Designing a minibinder for a Bacteroidales PHP domain protein

How can a small protein grip a surface made largely of loops, where acidic, basic and greasy side chains lie side by side? This site on a PHP domain-containing protein from Bacteroidales poses that problem, since a group that suits one residue may sit badly beside its neighbour.

Target sequence: MPRFRVDLHIHTLLSPCGELSMSPEVIVRRALAAGLDAIAVCDHNSTLQTPVVVEIGRREGLAVFYGAELTTREEAHLVALLPDAETAARLQAWIDAHIVRIPNRPDKLGDQMWVDEGELIAGEVPWYLNAPLGCSAEQTAAEVVRLGGLVVPAHVDRVANSLVGQLGFLPAHLPVAALEYNHPARYEALLHTHPNLRDYTAYTASDAHYPDAIGSNPAWLYAQNLTFGELRMAMAEEGGRRIVSTSTEP

Starting binder, 70 residues: MEEELEFVKEFLRKIGVFDENKPYKLYEDDGKPPSSAIFNLEGVSLKDYMELKRLLFEKFGLRDKKNKRF

A model of the two together, with the target as the first chain:
């Protein structure tokens, strides 16, 4: 079974907290320089920048998955990983219909611009992207799954904006594909207080907001190739496929 | 405000992307001095926008919220 080095949680300049230097070209070049075979673009409540990163990655030999980091009504972060551009556009329409509309203040909250393939500014998102959706974690996860996506609670080992931090537990009926954590020691501590989480596939990602963080927390994806179907099977541990932190398996 | 905006317009003219018909505008915060946050910049390169923010800080002290961390 081949293995691929991946980082499935990277923000772009579109996220208000992301540095302006997180352009599609910089992201692809830094990911390749870090030895990554694939990334996922997961801006806060948006898929707008992803198609540009996908295209540049395709030309330069980096696989790029579509994604978003969704903020639920409880203010928990759920990563959605998506099979294609059409699904990403459908999720974007759903986000636009449900985001709590707080006008952005770029001077206080950060620019929310996205760029085209020539890295010219293509537009701005006028609503603050870190605002919550008007949907619960359960409603949000159900919609992602209905569209054909994968739900991964983000940085579960972090207190702020983690599903476990905001809710106190992982809801049993939530259709979770895998758990993302950032720091092995914090995750191990979490497993001591929430031992049921050991039943889930779990992997690391960088949550990168600036170029030097890309690939800082990679995972091994054991799969036949870098397709979404293989990613889905790896999170489900089907047919010898799996995903695991590089800190667990050097 | 007027001085900062004229600097922005002159920068855009110098790099050849100024559009007379665009209502360029700096953000204001309750009558406070503007920040380097600007809108109506479709078609401006990201590199030029970052340079403009650097110059606005140097000349007028206007800060960019997306400051790089070291």
């Amino acid at each position: 079974m081949p293995r691929f080095r991946v980082d499935l949680h990277i923000h772009t300049l579109l996220s208000p907290c992301g540095e302006l230097s997180m352009s599609p070209e910089v992201i692809v070049r830094r990911a390749l320089a870090a030895g990554l075979d694939a990334i996922a673009v997961c801006d806060h409540n948006s898929t707008l920048q992803t198609p540009v990163v996908v295209e540049i990655g395709r030309r330069e030999g980096l696989a790029v998955f579509y994604g978003a980091e969704l903020t639920t009504r409880e203010e928990a972060h759920l990563v959605a990983l998506l099979p294609d551009a059409e699904t990403a556009a459908r999720l974007q329409a759903w986000i636009d219909a449900h985001i709590v509309r707080i006008p952005n203040r770029p001077d206080k909250l950060g620019d929310q611009m996205w760029v085209d393939e020539g890295e010219l500014i293509a537009g701005e998102v006028p609503w603050y992207l870190n605002a919550p959706l008007g949907c619960s974690a359960e409603q949000t996860a159900a919609e992602v799954v209905r569209l054909g996506g994968l739900v991964v609670p983000a940085h579960v080992d972090r207190v702020a904006n983690s599903l476990v931090g905001q809710l106190g537990f992982l809801p049993a009926h939530l259709p979770v594909a895998a758990l993302e954590y950032n720091h092995p020691a914090r995750y191990e501590a979490l497993l001591h207080t929430h031992p049921n989480l050991r039943d889930y596939t779990a992997y690391t990602a960088s949550d990168a907001h600036y170029p030097d963080a890309i690939g800082s927390n990679p995972a091994w994806l054991y799969a036949q190739n870098l397709t979404f179907g293989e990613l889905r099977m790896a999170m489900a541990e089907e047919g010898g496929r799996r995903i695991v932190s590089t800190s667990t398996e050097p | 405000m007027e001085e900062e905006l004229e600097f922005v317009k002159e920068f855009l003219r110098k790099i050849g992307v100024f559009d007379e018909n665009k209502p360029y505008k700096l953000y204001e915060d309750d009558g406070k001095p503007p920040s380097s946050a600007i809108f109506n910049l479709e078609g401006v390169s990201l590199k030029d926008y970052m340079e403009l923010k650097r110059l606005l800080f140097e000349k007028f002290g206007l800060r960019d919220k997306k400051n790089k961390r070291f």

All structures and outcomes here are computed, by modelling each complex and assessing its interface, and none is measured. Each mutant is compared with the baseline, the best design so far, and its mutations carry forward only if it improves on that design. Mutations are always in the binder.

Problem. Sort Asp29Thr with Met50Ser into one of three bins: predicted stronger binder, weaker binder, or no change.

Solution. Essentially no change. Loop residue 29 gives up a salt bridge to target Lys108 but no longer holds a negative charge beside target Asp107. In helix 2, serine loses most of methionine's contact with target Leu20 and Ser21. New salt bridges from binder Asp30 to target Arg105 and Lys108 may offset the losses.

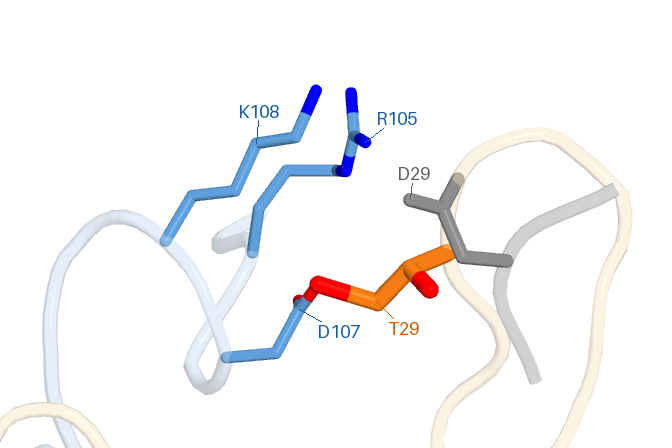
Asp29Thr, with the old side chain gray, the new one orange, and target Arg105, Asp107 and Lys108 blue. Here and below, any dashes link polar atoms that lie close in one sampled model; the text counts only contacts that most of the models share.

Problem. What is your verdict on Tyr27Glu with Leu41Val: a help, a hindrance, or neither for predicted binding?

Solution. A help, and both mutations enter the baseline. In strand 1, Glu27 keeps tyrosine's contacts with target Pro106 and Asp107, adds a hydrogen bond to the Asp107 backbone, and reaches Arg105, whose positive charge plausibly suits it. Binder Phe39 now meets target Pro106 and Glu124. Loop residue 41 stays peripheral, though neither mutation is tested alone.

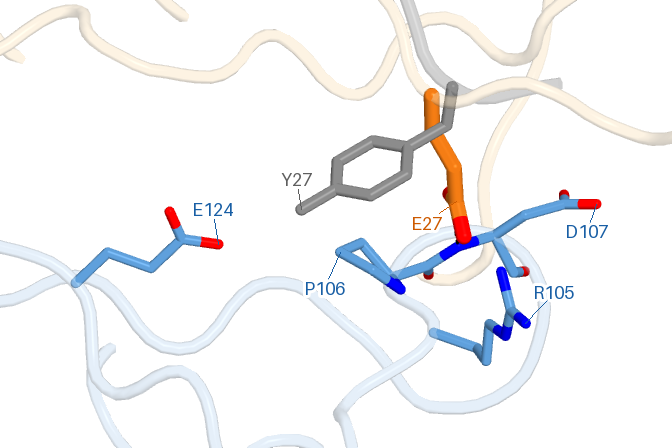
Tyr27Glu beside target Arg105, Pro106, Asp107 and Glu124.

Problem. Is Asp29Glu with Glu42Tyr expected to increase affinity?

Solution. No; a large decrease is expected. Loop residue 29 has no lasting target contact before or after, while Tyr42, also in a loop, settles against target Ala122. Binder Glu27, however, loses its hold on target Pro106 and Asp107, which may outweigh the gains.

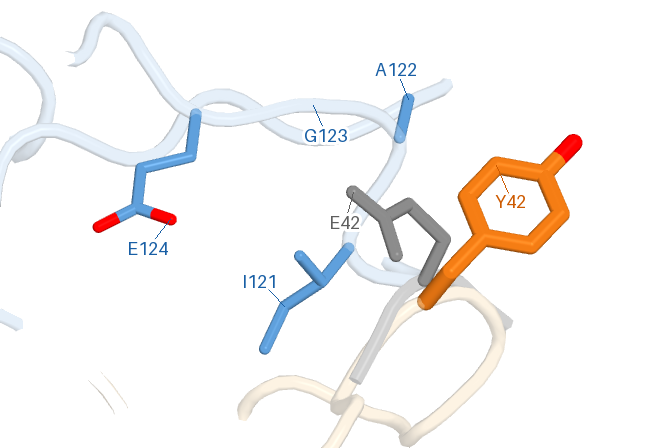
Glu42Tyr beside target Ile121, Ala122, Gly123 and Glu124.

Problem. Which bin suits Asp29Asn with Leu46Ile: stronger predicted binding, weaker, or unchanged?

Solution. Stronger predicted binding, so both carry forward. Neutral Asn29 rests against target Asp107 and Lys108, plausibly because it escapes the repulsion an acid would feel. In helix 2, Ile46 preserves leucine's contact with target Leu13 and its backbone hydrogen bond to Glu119. Binder Glu27 loses the same contacts as in the previous mutant, so that loss alone cannot decide the outcome.

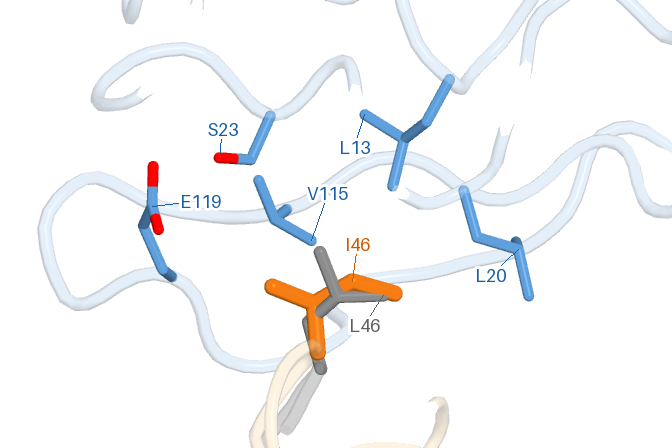
Leu46Ile among target Leu13, Leu20, Val115 and Glu119.

Problem. Does Glu28Ser with Lys66Ala help modelled binding, hinder it, or do neither?

Solution. Neither, really. Strand residue 28 only grazes target Asp107 in either form. Loop residue Lys66 donates hydrogen bonds to the backbones of target Leu13, Ser15, Gly18 and Asp111, whereas alanine merely touches Cys17. The contacts do not explain why losing that network costs so little.

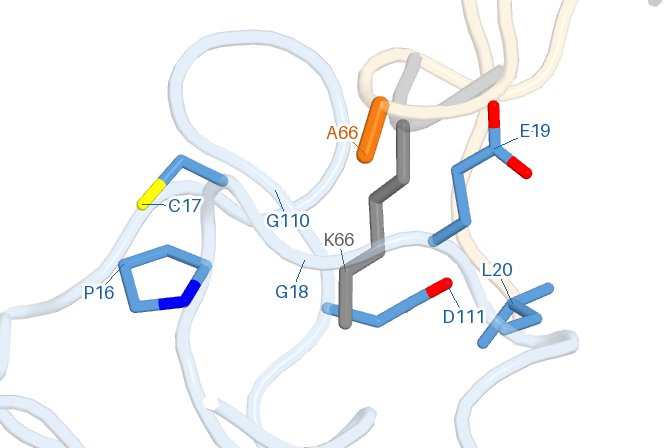
Lys66Ala beside target Pro16 through Leu20, Gly110 and Asp111.

Problem. Should we expect higher affinity from Asp64Trp with Lys65Glu?

Solution. No; a decrease is expected. In this binder loop, Trp64 replaces a like-charge approach to target Asp111 with a hydrogen bond, and leaves Leu20 for Asp107. Glu65, however, loses lysine's packing against target Lys108 and Gly110, and binder Ser35 and Ala37 lose contacts with target Asp107. These losses may dominate.

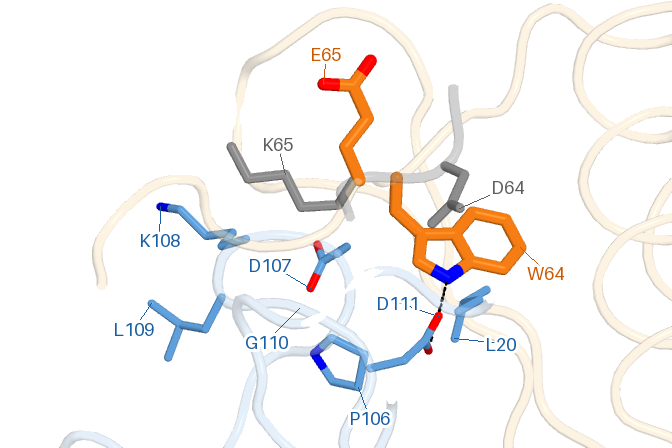
Asp64Trp and Lys65Glu beside target Leu20 and Pro106 through Asp111.

Problem. Is Gly31Asp with Met50Ile predicted to bind more strongly, more weakly, or the same?

Solution. It is predicted to bind more strongly and becomes the baseline. Ile50 keeps a hydrophobic contact with target Leu20 but lets go of Ser21, and loop residue 31 has no stable target partner in either form. Binder Asn29 gains a hydrogen bond to the target Asp107 backbone as binder Ser35 loses one. The benefit may be indirect, since the contacts offer no clear cause.

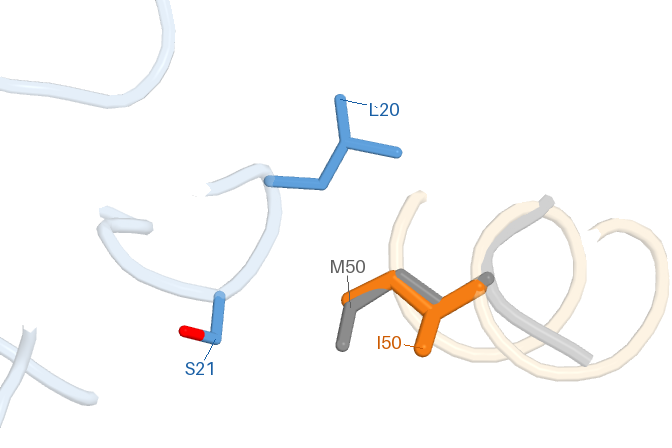
Met50Ile beside target Leu20 and Ser21.

Problem. How do you judge Val44Phe with Arg69Leu for predicted binding: help, hindrance, or neither?

Solution. A large hindrance. Loop residue 44 keeps its backbone hydrogen bond to target Ile121 and adds packing there. Leu69, in the terminal loop, cannot make arginine's salt bridge to target Glu19, and binder Asn29 loses its hydrogen bonds to target Asp107. The extra packing apparently fails to compensate.

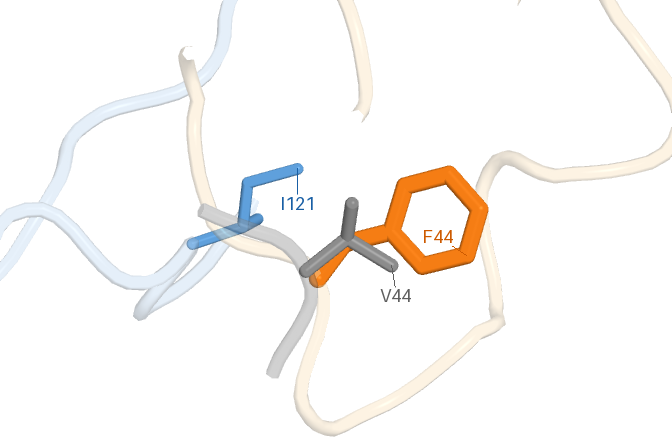
Val44Phe beside target Ile121.

Problem. Is Glu27His with Phe39Tyr expected to raise affinity?

Solution. No; a large drop is expected. His27 hydrogen bonds to target Asp107 but forfeits the salt bridge that Glu27 makes with target Arg105 in this baseline. In strand 2, the more polar Tyr39 nearly loses phenylalanine's contact with target Pro106. Binder Asn29 also sheds its hydrogen bonds to target Asp107, and any of these losses could contribute.

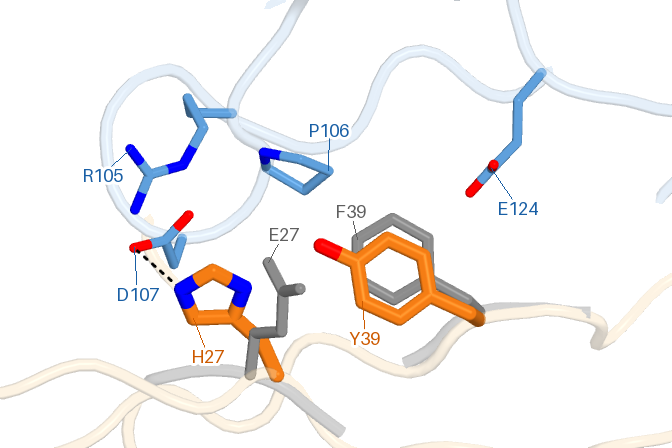
Glu27His and Phe39Tyr beside target Arg105, Pro106, Asp107 and Glu124.

Problem. Sort Ile46Asn with Tyr49Phe by predicted binding: stronger, weaker, or unchanged?

Solution. Weaker, by prediction. In helix 2, Phe49 retains tyrosine's contacts with target Leu20, Met113 and Ile121. Asn46 keeps the backbone bond to target Glu119 and adds a hydrogen bond to the Leu20 backbone, but leaves Leu13. Trading greasy contact for a polar amide is a plausible cost, though it is not isolated.

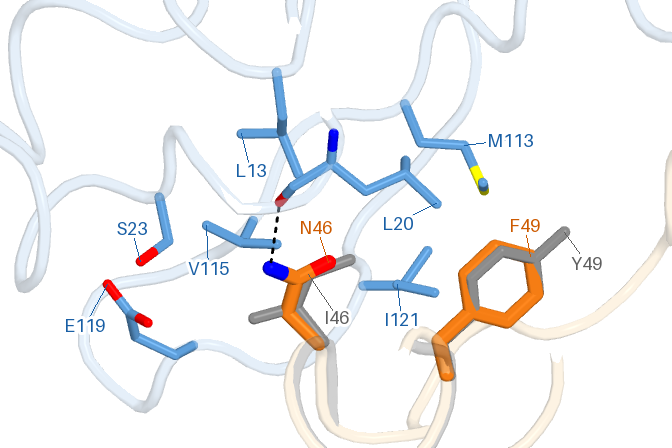
Ile46Asn and Tyr49Phe among target Leu13, Leu20, Met113, Glu119 and Ile121.

Problem. Is Glu27Arg with Val41Gly a help, a hindrance, or neither for computed binding?

Solution. A severe hindrance. With its charge reversed, residue 27 abandons target Arg105 for a salt bridge to Glu124 and contact with Pro106. Binder Asn29 again loses its hydrogen bonds to target Asp107. Residue 41 has little contact either way, but glycine may loosen its loop.

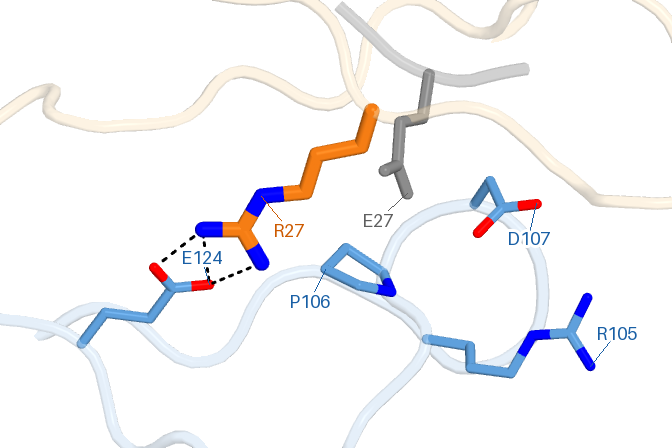
Glu27Arg beside target Arg105, Pro106, Asp107 and Glu124.

Problem. Is an affinity gain expected from Glu42Gln with Asn67Arg?

Solution. No; no real change is expected. Before and after, residue 42 only brushes target Ile121 and Ala122, and residue 67 skims target Glu19. Both loop positions seem too peripheral for these charge changes to matter.

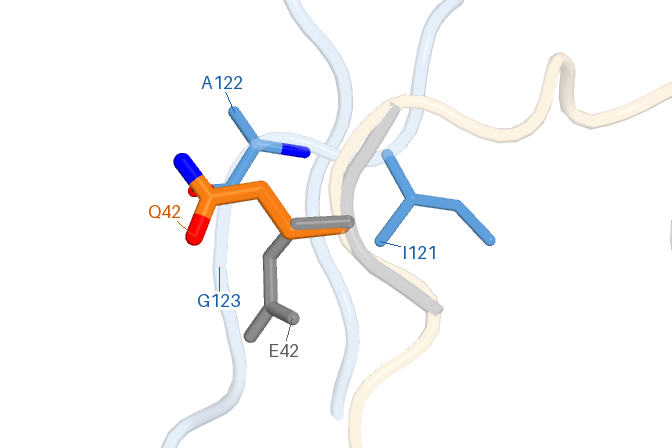
Glu42Gln beside target Ile121, Ala122 and Gly123.

Problem. Where does Glu42Gln with Arg69Phe belong: predicted stronger, weaker, or unchanged?

Solution. About unchanged. Gln42 remains marginal, and Phe69 loses the salt bridge to target Glu19 without finding another partner. That bridge appears dispensable, which casts suspicion on Val44Phe in its earlier pairing with Arg69Leu.

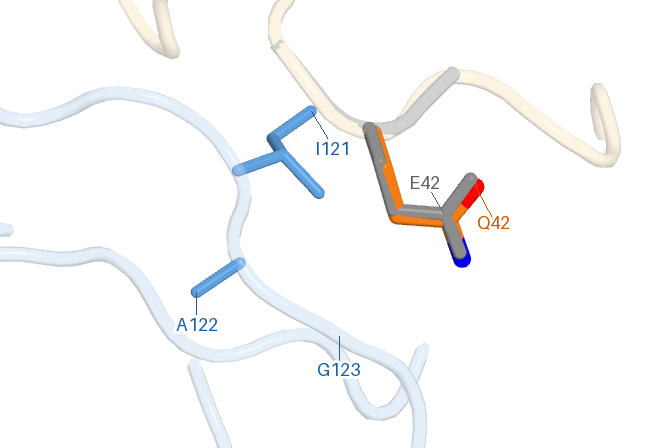
Glu42Gln with target Ile121, Ala122 and Gly123.

Problem. What is your verdict on Phe39Leu with Lys68Arg for modelled binding: help, hindrance, or neither?

Solution. Neither. The smaller Leu39 scarcely reaches target Pro106. Loop residue 68 exchanges packing and hydrogen bonds at target Cys17 and Glu19 for contact with Tyr210, while binder Ile46 gains target Val115. Gains may balance losses, and reduced contact at position 39 is evidently tolerable here.

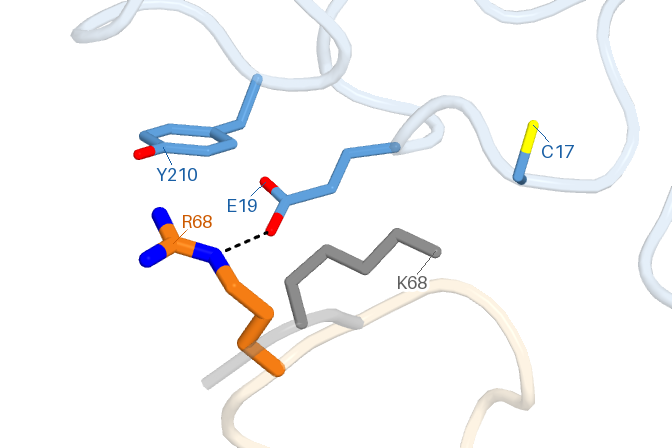
Lys68Arg beside target Cys17, Glu19 and Tyr210.

Problem. Is Lys65Asn with Lys66Val expected to increase affinity?

Solution. No; a decrease is expected. Asn65 hydrogen bonds to the target Pro106 backbone but leaves Lys108 and Gly110. Val66, with no ammonium group, loses lysine's entire network. Since the mutant containing Lys66Ala holds level, the cost may come from position 65, from valine's branched shape, or from removing both charges.

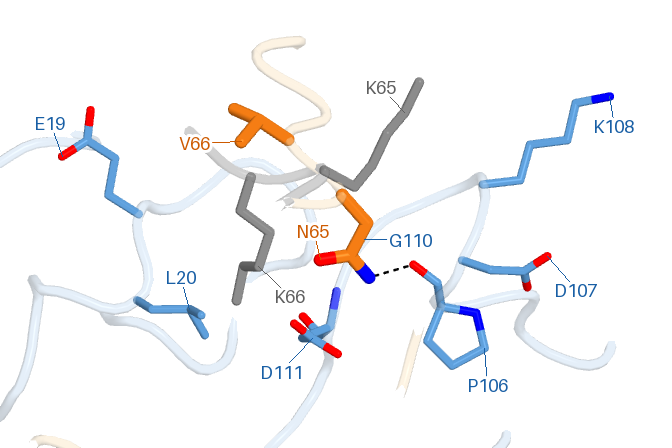
Lys65Asn and Lys66Val beside target Leu20, Pro106, Lys108, Gly110 and Asp111.

Problem. Which predicted bin fits Glu28Asp with Val44Pro: stronger binder, weaker binder, or no change?

Solution. A much weaker binder is predicted. Residue 28 stays at the fringe, Pro44 retains a backbone hydrogen bond with target Ile121, and binder Asn29 loses the bond from its backbone to target Asp107. Proline may strain the loop, but these modest contact changes do not explain so large a drop.

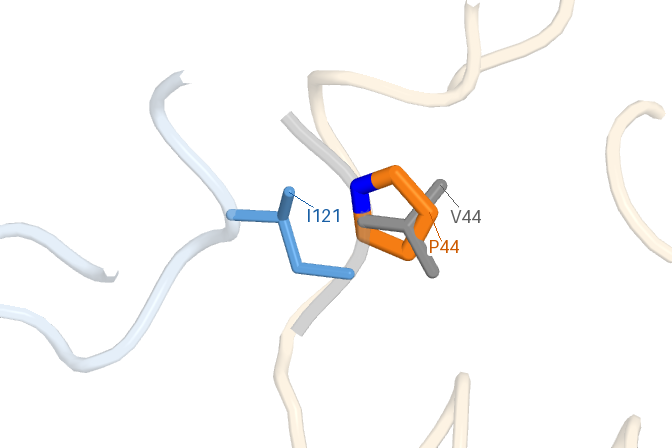
Val44Pro beside target Ile121.

Problem. Does Gly43Ser with Lys68Arg help predicted binding, hinder it, or do neither?

Solution. Neither, really. Loop residue 43 keeps its hydrogen bond to target Ile121, which uses only backbone atoms. Arg68 gives up target Cys17 but forms a salt bridge with Glu19 and touches Tyr210, apparently an even exchange.

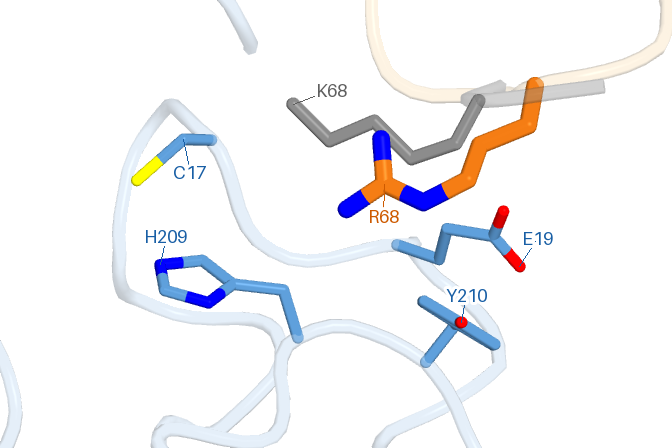
Lys68Arg beside target Cys17, Glu19, His209 and Tyr210.

The best design overall carries Tyr27Glu, Asp29Asn, Gly31Asp, Leu41Val, Leu46Ile and Met50Ile. It is predicted to be far better than the start, and its interface is modelled with confidence.

Final sequence: MEEELEFVKEFLRKIGVFDENKPYKLEENDDKPPSSAIFNVEGVSIKDYIELKRLLFEKFGLRDKKNKRF

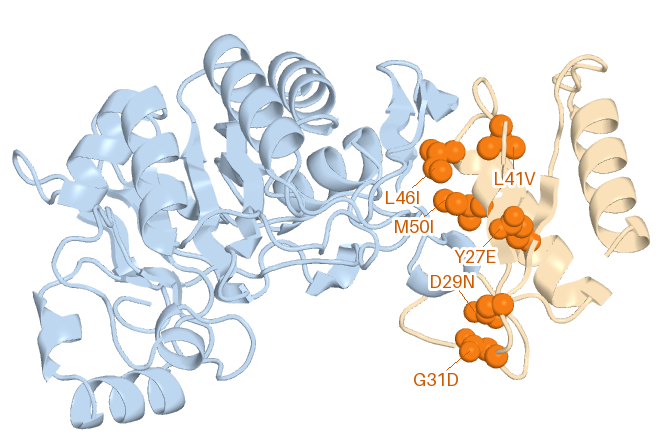
The final complex, with the target pale blue, the binder pale orange, and side chains that differ from the start as orange spheres.

What does this target want? Along target Arg105 to Lys108, the predictions favor glutamate at binder position 27 facing the arginine, and neutral asparagine at 29 hydrogen bonding to Asp107, with binder Ala37 and Phe39 against target Pro106. From helix 2 they favor hydrophobic side chains: isoleucine at 46 and 50 and an aromatic ring at 49, together covering target Leu13, Leu20, Met113 and Ile121. Binder residues 43, 44 and 46 supply backbone hydrogen bonds to target Ile121 and Glu119, and binder Lys65 appears worth keeping against target Lys108 and Gly110. Binder Lys66, Lys68 and Arg69 make polar contacts, yet each can be replaced in at least one mutant at little predicted cost.

Because the mutations come in pairs, individual blame remains an inference. With that caution, the predictions favor avoiding histidine or arginine at 27, phenylalanine or proline at 44, a polar side chain at 46, and changes that pull binder Asn29 away from target Asp107.